# Designing a minibinder for the polar surface of a LuxR-family regulator

A surface of arginines, threonines, serines and asparagine is comfortable in water. A binder that covers it has to compensate for the water displaced, through paired charges, hydrogen bonds or close packing. That was the problem posed by this site on a LuxR-family regulatory protein from Geodermatophilaceae.

Target sequence: MPSPPSTTPTAGVRPRSSLTGRDLEALRHLAAGRSTAAIAAAMSVSTNTVRTRIHRLQSKLDAPARDQVVPRARALGVL

Starting binder, a helical miniprotein of 89 residues: SIKEVLKEYREEMKQLPKDAQDLIVDQLQDIIKKNPGDSREEIRRKQRRFMELVFDEMKNNPEEMEKLLKDPVKFDDFLEEIVKEVLNQ

Co-folded model of the target and the binder:
Amino acid sequence: MPSPPSTTPTAGVRPRSSLTGRDLEALRHLAAGRSTAAIAAAMSVSTNTVRTRIHRLQSKLDAPARDQVVPRARALGVL
Amino acid sequence: SIKEVLKEYREEMKQLPKDAQDLIVDQLQDIIKKNPGDSREEIRRKQRRFMELVFDEMKNNPEEMEKLLKDPVKFDDFLEEIVKEVLNQ
Repeated sequence: MPSPPSTTPTAGVRPRSSLTGRDLEALRHLAAGRSTAAIAAAMSVSTNTVRTRIHRLQSKLDAPARDQVVPRARALGVL
Repeated sequence: SIKEVLKEYREEMKQLPKDAQDLIVDQLQDIIKKNPGDSREEIRRKQRRFMELVFDEMKNNPEEMEKLLKDPVKFDDFLEEIVKEVLNQ
């Protein structure tokens, strides 16, 4: 359930600051424990694109590392 | 099915880093996926409009775009803004 996009983000907390369908798709693959190569194959994109999408998720979720993306998403209620 | 649009922009695309090219290609495919009710002609128009806006911005604001091209995350965010404009979201 997306919230209205007009919410002003708080520094260091941006859980739904325009999480797109592409963000959510990548997030679901991460939650399933898939490797970068498996995600790239599933999404029909290059591994470079997968890394970019994971970094974008890290920025939007304020997750300092890849392995914190899923826990952060669950804590914020977007997963 | 994105090959016609990519052919039209072949020279512009090959000037970009590979990761920027990959992000653009993904957006062209996403336009198809996100608009299943559109005709092939409507999809083509949206894809051409997307490419026009991306490369017009590069032509009009080269210093800013150079910074975005160095940061694939920011470039991906820029492309997302463009696709929102094209899809009227």

All structures were predicted, and computation, not experiment, decided whether a change helped, hurt or preserved binding. Every mutation below was in the binder, and each step was built on and compared with the best design so far.

## The binder's second and fifth helices

Step 1 combined Asp22→Glu, Lys34→Tyr, Asp76→Asn and Glu80→Ile, and ranked worse. Neither it nor the starting design docked convincingly, so there were no trustworthy contacts to compare. Chemically, it removed two acids from helix 5, a plausible cost against arginines.

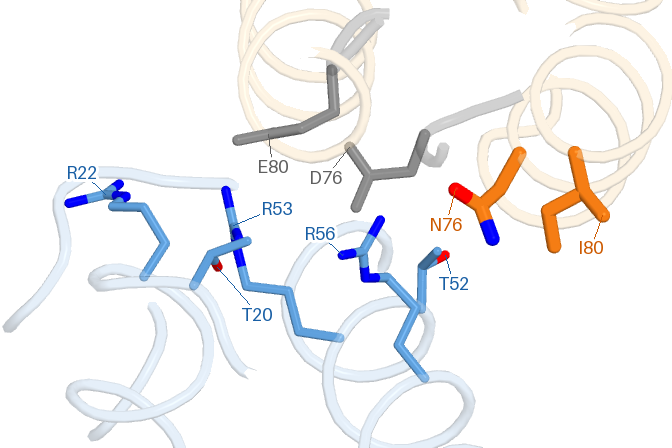
Asp76→Asn and Glu80→Ile with target Arg22, Arg53 and Arg56, showing old side chains in gray, new ones in orange and target residues in blue. Dashes in these pictures mark polar contacts in a single prediction; the discussion ignores those that don't recur across predictions.

With Gln29→Ile, Asp30→His, Val73→Ala and Asp76→Phe in step 2, computed binding went down. Two more acids had been replaced, but the binder's placement was too uncertain to explain the loss.

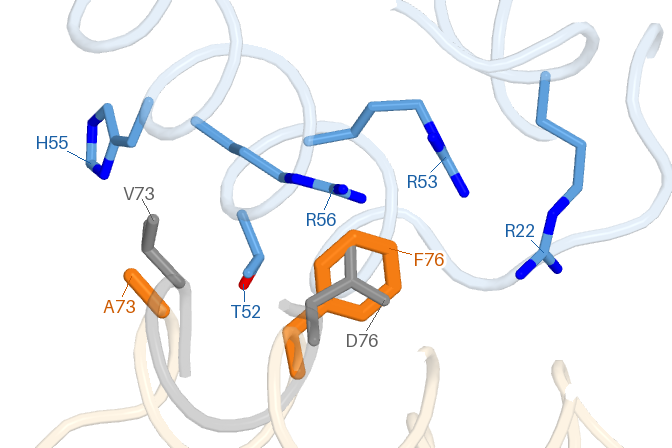
Asp76→Phe and Val73→Ala with target Thr52, Arg53, His55 and Arg56.

Step 3, Val73→Ala and Asp76→Asn, came out behind in the prediction. It trimmed a nonpolar side chain and neutralized a charge on helix 5, again without a credible complex.

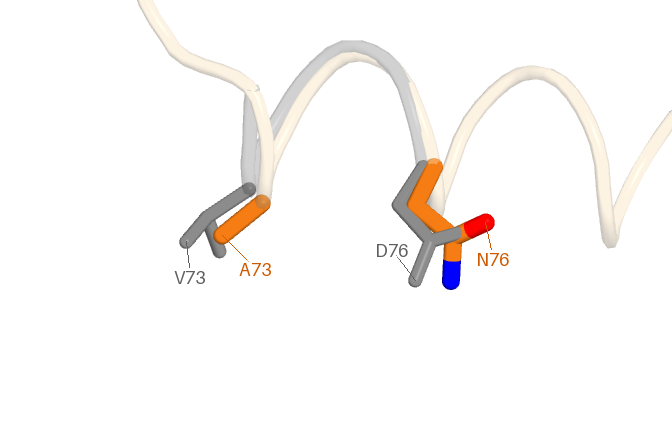
Asp76→Asn and Val73→Ala, with the old binder overlaid on the new pose and no target residue close enough to draw.

Leu23→Ile, Lys34→Glu, Val73→Glu and Asp77→Asn made up step 4, which ranked worse. The docking stayed uncertain, and extra negative charge overall had not been enough.

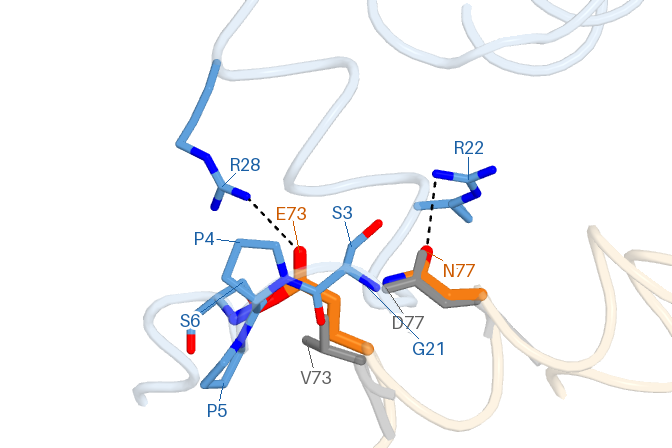
Val73→Glu and Asp77→Asn with target Gly21, Arg22 and Arg28, the old binder overlaid on the new pose.

Step 5 tried Lys7→Glu, Ala20→Gly, Met58→Phe and Asp76→Leu, and ranked about level. Without a defined interface, harmless mutations could not be told from ones that cancelled out. The starting design was kept.

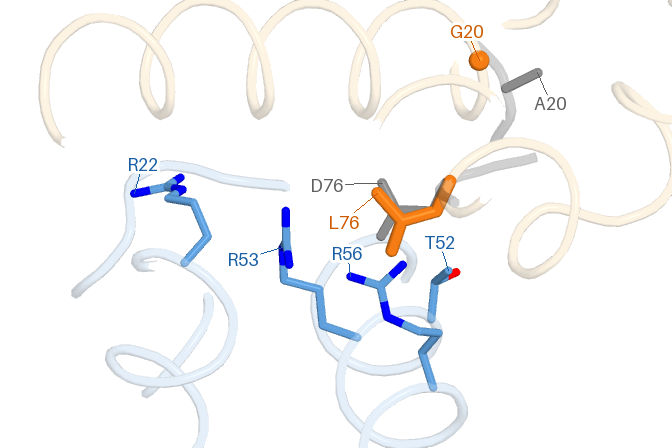
Asp76→Leu and Ala20→Gly with target Arg22, Thr52, Arg53 and Arg56.

After Asp76→Asn and Lys84→Val in step 6, computed binding fell. Helix 5 lost one charge of each sign, and no dependable contacts showed which mattered.

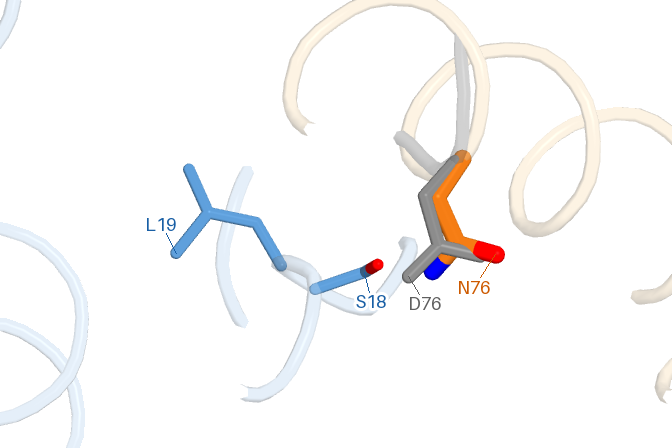
Asp76→Asn with target Ser18 and Leu19, the old binder overlaid on the new pose.

Step 7 paired Asp26→Ile with Pro72→Phe and came out behind in the prediction. Both added greasy bulk, yet the binder still had no settled position.

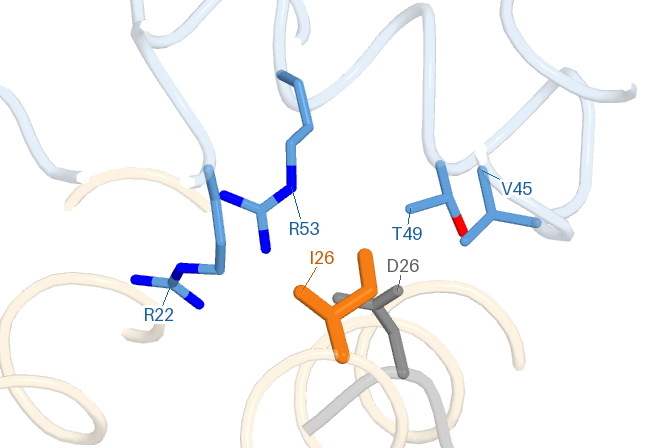
Asp26→Ile with target Arg22, Val45, Thr49 and Arg53.

## The target's arginine cluster

Step 8 introduced Asp30→Tyr and Leu68→Phe, ranked better and became the best design so far. A credible complex appeared, with the binder's Tyr30 resting against target Arg22 and its Phe68 making no lasting target contact. An aromatic ring can stack on arginine's flat, charged end, which made tyrosine the likelier contributor, although the two were not separated.

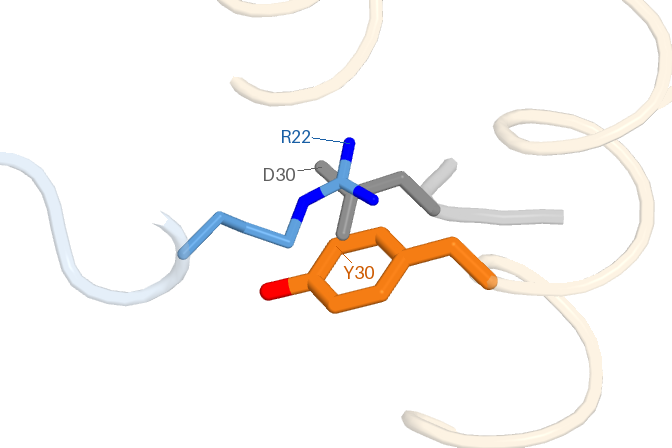
Asp30→Tyr with target Arg22.

Phe68→Asp, Asp76→Glu, Asp77→Gln and Glu80→Arg followed in step 9, and computed binding dropped sharply. Beforehand, the binder's Asp76 had formed salt bridges with target Arg53 and Arg56, its Asp77 with Arg56, and its Glu80 with Arg22 and Arg56. Afterwards, no reliable pose remained. Placing an arginine among arginines probably caused repulsion, though all four mutations were suspects.

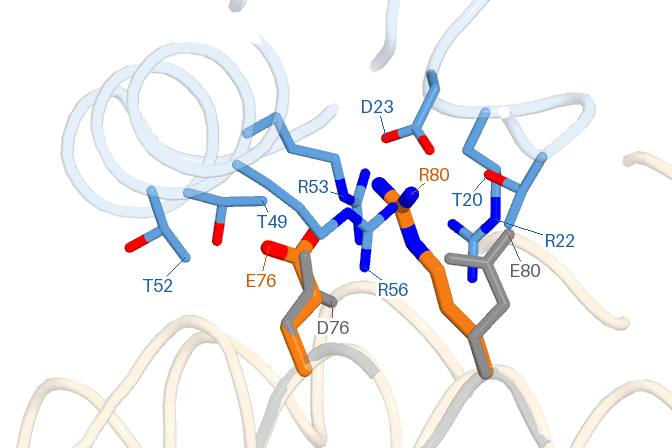
Glu80→Arg and Asp76→Glu with target Arg22, Arg53 and Arg56, the variant overlaid on the earlier design's pose.

Step 10, Glu64→Ile and Val73→His, ranked worse. Position 64 stayed off the interface, and histidine lay against target His55 and Arg56 as valine had. The binder's Asp77 even gained packing on target Arg56 and a salt bridge to Lys60, so the contacts did not explain the decline.

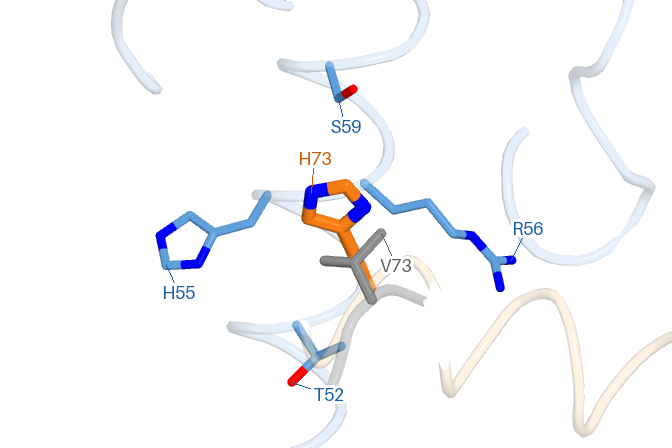
Val73→His with target Thr52, His55, Arg56 and Ser59.

## The patch around target Asn48

Asp22→Glu and Leu23→Met, in step 11, came out behind in the prediction. The binder's Asp22 had hydrogen-bonded to target Asn48, and its Leu23 had sat against Thr49 and Thr52. Their longer, more flexible replacements only grazed this patch, although the binder's Asp19 moved against Asn48. These small target residues seemed to suit a closer fit.

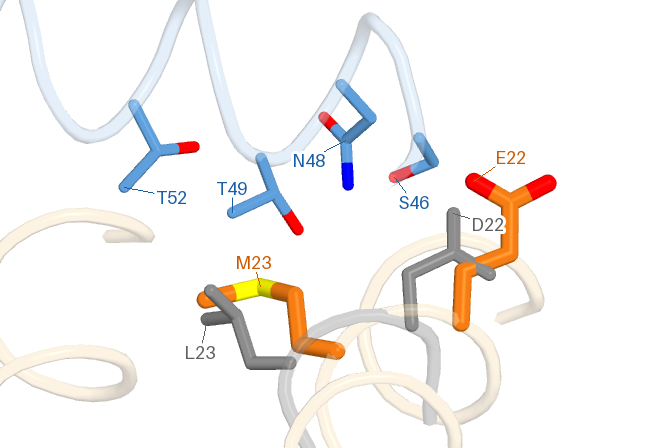
Asp22→Glu and Leu23→Met with target Ser46, Asn48, Thr49 and Thr52.

Step 12 brought Asp19→Val and Lys33→Met, and computed binding rose sharply, so both were carried forward. Valine nestled against target Asn48, which aspartate had only brushed, perhaps because an uncharged side chain is cheaper to take out of water. Position 33 exchanged a salt bridge with target Glu25 for a faint touch on Met43. Meanwhile, the binder's Glu80 left target Thr20 and added a salt bridge to Arg53. The gain could not be assigned to either mutation alone.

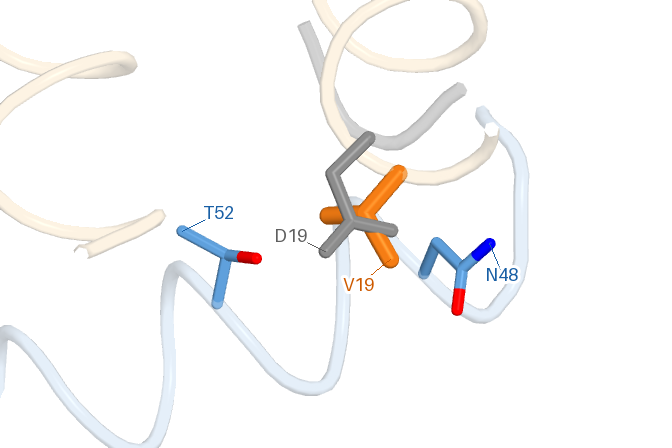
Asp19→Val with target Asn48 and Thr52.

In step 13, Lys18→Tyr, Val19→Glu, Glu80→Gln and Val83→Ala ranked far worse. The model no longer placed the binder with confidence. Position 19 was charged again, and glutamine could not reproduce the three salt bridges of the binder's Glu80, so either loss could have contributed.

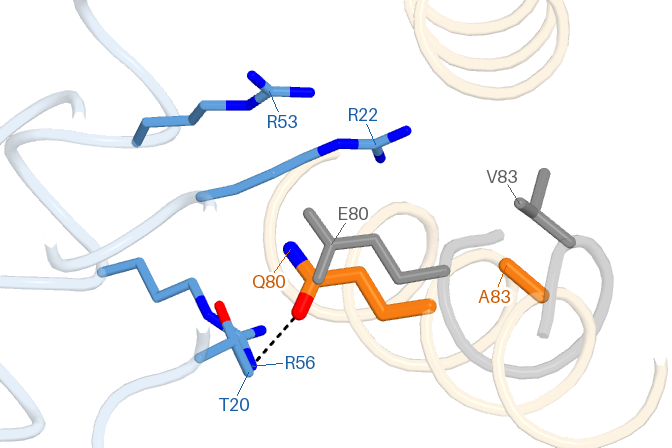
Glu80→Gln and Val83→Ala with target Thr20, Arg22, Arg53 and Arg56.

Step 14 combined Val19→Asp, Val25→Lys, Glu80→Asp and Val83→Phe, and came out far behind in the prediction. The binder's Asp19 had no stable hold on target Asn48, and its Asp22 lost its hydrogen bond there. The shorter acid at 80 still paired with target Arg22 and Arg56, but bonded to Thr20 and missed Arg53. Binder positions 25 and 83 remained marginal, and fresh contacts elsewhere apparently did not compensate.

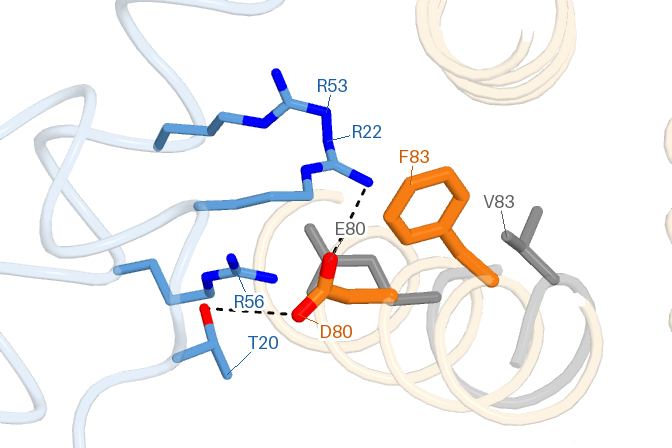
Glu80→Asp and Val83→Phe with target Thr20, Arg22, Arg53 and Arg56.

With Val19→Leu, Gln27→His, Asp76→Asn and Val83→Ile in step 15, computed binding went down steeply. The docking became unreliable. Three anchors had been altered together: position 19 against target Asn48, the hydrogen bond from position 27 to Arg22, and the salt bridges from position 76 to Arg53 and Arg56.

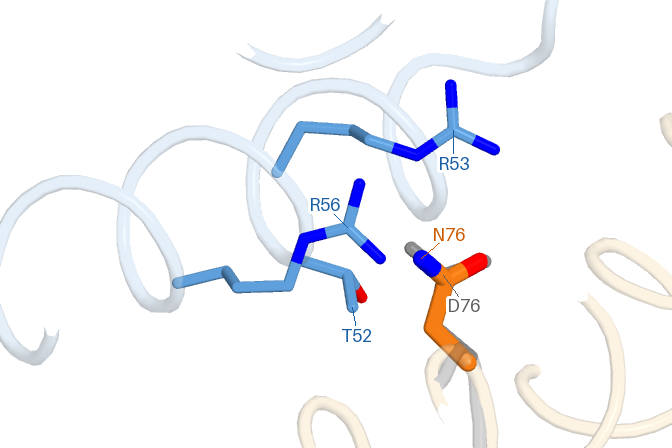
Asp76→Asn with target Thr52, Arg53 and Arg56, the variant overlaid on the earlier design's pose.

## The binder's outer surface and the region of target Arg56

Step 16, Gln29→Asn and Lys34→Gln, left computed binding essentially unchanged and was not kept. Neither position engaged the target steadily before or after, consistent with polar swaps facing water.

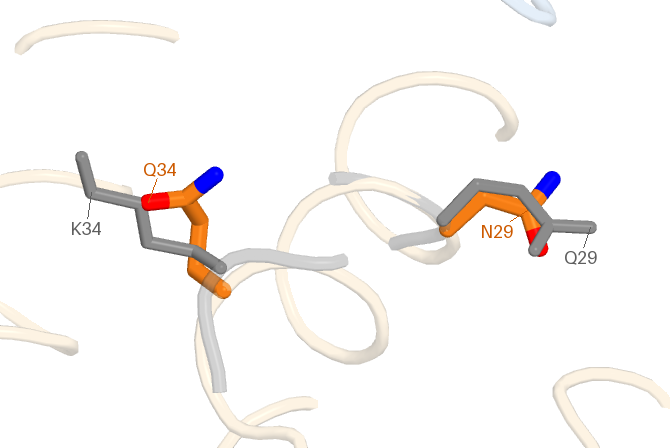
Gln29→Asn and Lys34→Gln, with no target residue close enough to draw.

Lys7→Glu, Gln29→Asn, Glu64→Leu and Asp76→Leu formed step 17, which ranked better and became the best design so far. Only position 76 was in steady contact with the target. Leucine gave up aspartate's salt bridges, kept its packing on target Thr52, and also lay against Arg53 and Arg56. Arginine has a hydrocarbon stem that leucine can cover while nearby acids balance the charge. That was a plausible source of the gain, but the mutation was never isolated, and it had appeared in step 5 without a net benefit, before the binder had a defined pose.

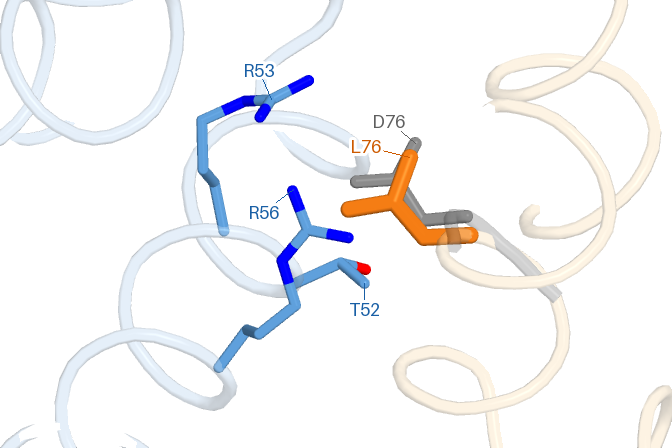
Asp76→Leu with target Thr52, Arg53 and Arg56.

Step 18 made Tyr30→Gln and Asp77→Glu, and ranked far worse. Glutamine only skimmed target Arg22, and the binder's Gln27 and Glu80 lost their grip on that arginine too, suggesting that the ring had helped hold it in place. The longer acid at 77 also lost the salt bridge to target Arg56, so both mutations may have hurt.

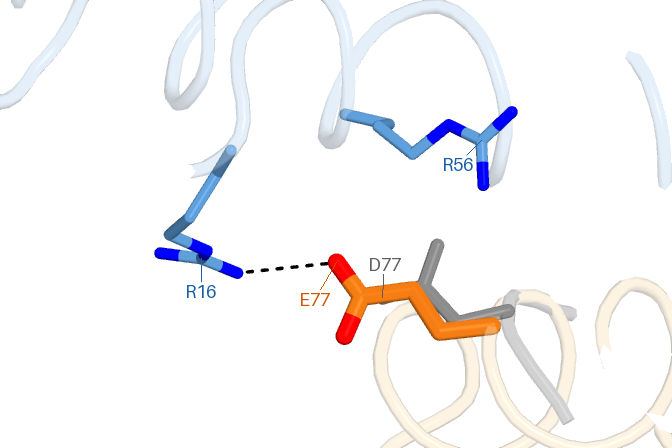
Asp77→Glu with target Arg16 and Arg56.

Lys18→Glu and Val73→His, in step 19, came out well behind in the prediction. Position 18 still only brushed target Asn48, and histidine kept valine's contacts with His55 and Arg56, but the binder's Pro72 came away from target Thr52. The contacts accounted poorly for so large a drop. Both designs with histidine at 73 had fallen behind, each with a second mutation.

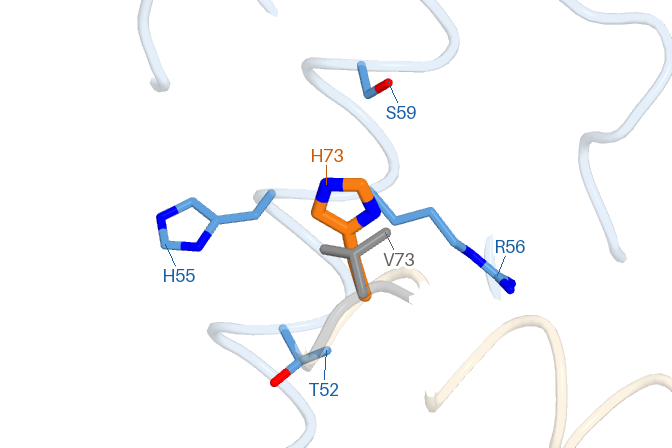
Val73→His with target Thr52, His55, Arg56 and Ser59.

## What this target wants from a binder

The overall best was the design from step 17, which ranked far better than the start and had a confidently predicted interface. It carried Lys7→Glu, Asp19→Val, Gln29→Asn, Asp30→Tyr, Lys33→Met, Glu64→Leu, Leu68→Phe and Asp76→Leu.

Final sequence: SIKEVLEEYREEMKQLPKVAQDLIVDQLNYIIMKNPGDSREEIRRKQRRFMELVFDEMKNNPELMEKFLKDPVKFLDFLEEIVKEVLNQ

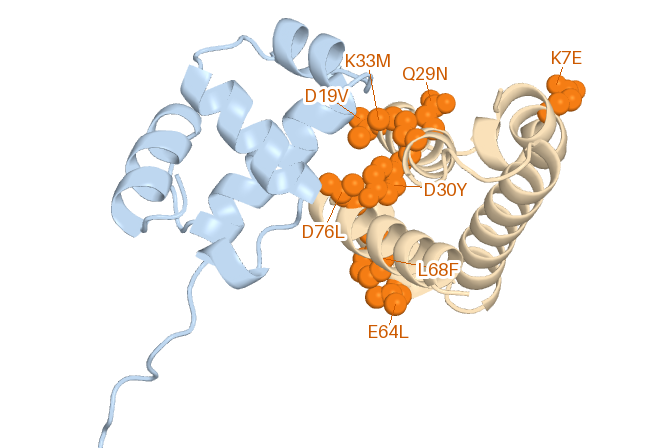
The final complex, with the target in pale blue, the binder in pale orange and side chains that differ from the start as orange spheres.

On helix 2, the predictions favored compact side chains against the target's small polar residues. The binder's Val19 covered target Asn48, and its Leu23 covered Thr49 and Thr52. Its short Asp22 hydrogen-bonded to target Asn48, while its Asp26 bonded to Ser46 and Thr49 and packed against Val45. Target Arg22 was held by an aromatic ring at binder position 30 and a hydrogen bond from the glutamine at 27.

On helix 5, they favored nonpolar packing beside acids of suitable length. The binder's Pro72, Val73 and Leu76 covered target Thr52, Arg53, His55 and Arg56 between them. Aspartate at binder position 77 paired with target Arg56, and glutamate at 80 reached Arg22, Arg53 and Arg56 together.

Every mutation was tested in combination, so the warnings are tentative. The predictions disfavored designs that put an acid back at binder position 19, lengthened 22 and 23, removed the ring at 30, used histidine at 73 or asparagine at 76, or changed the length or charge of the acids at 77 and 80.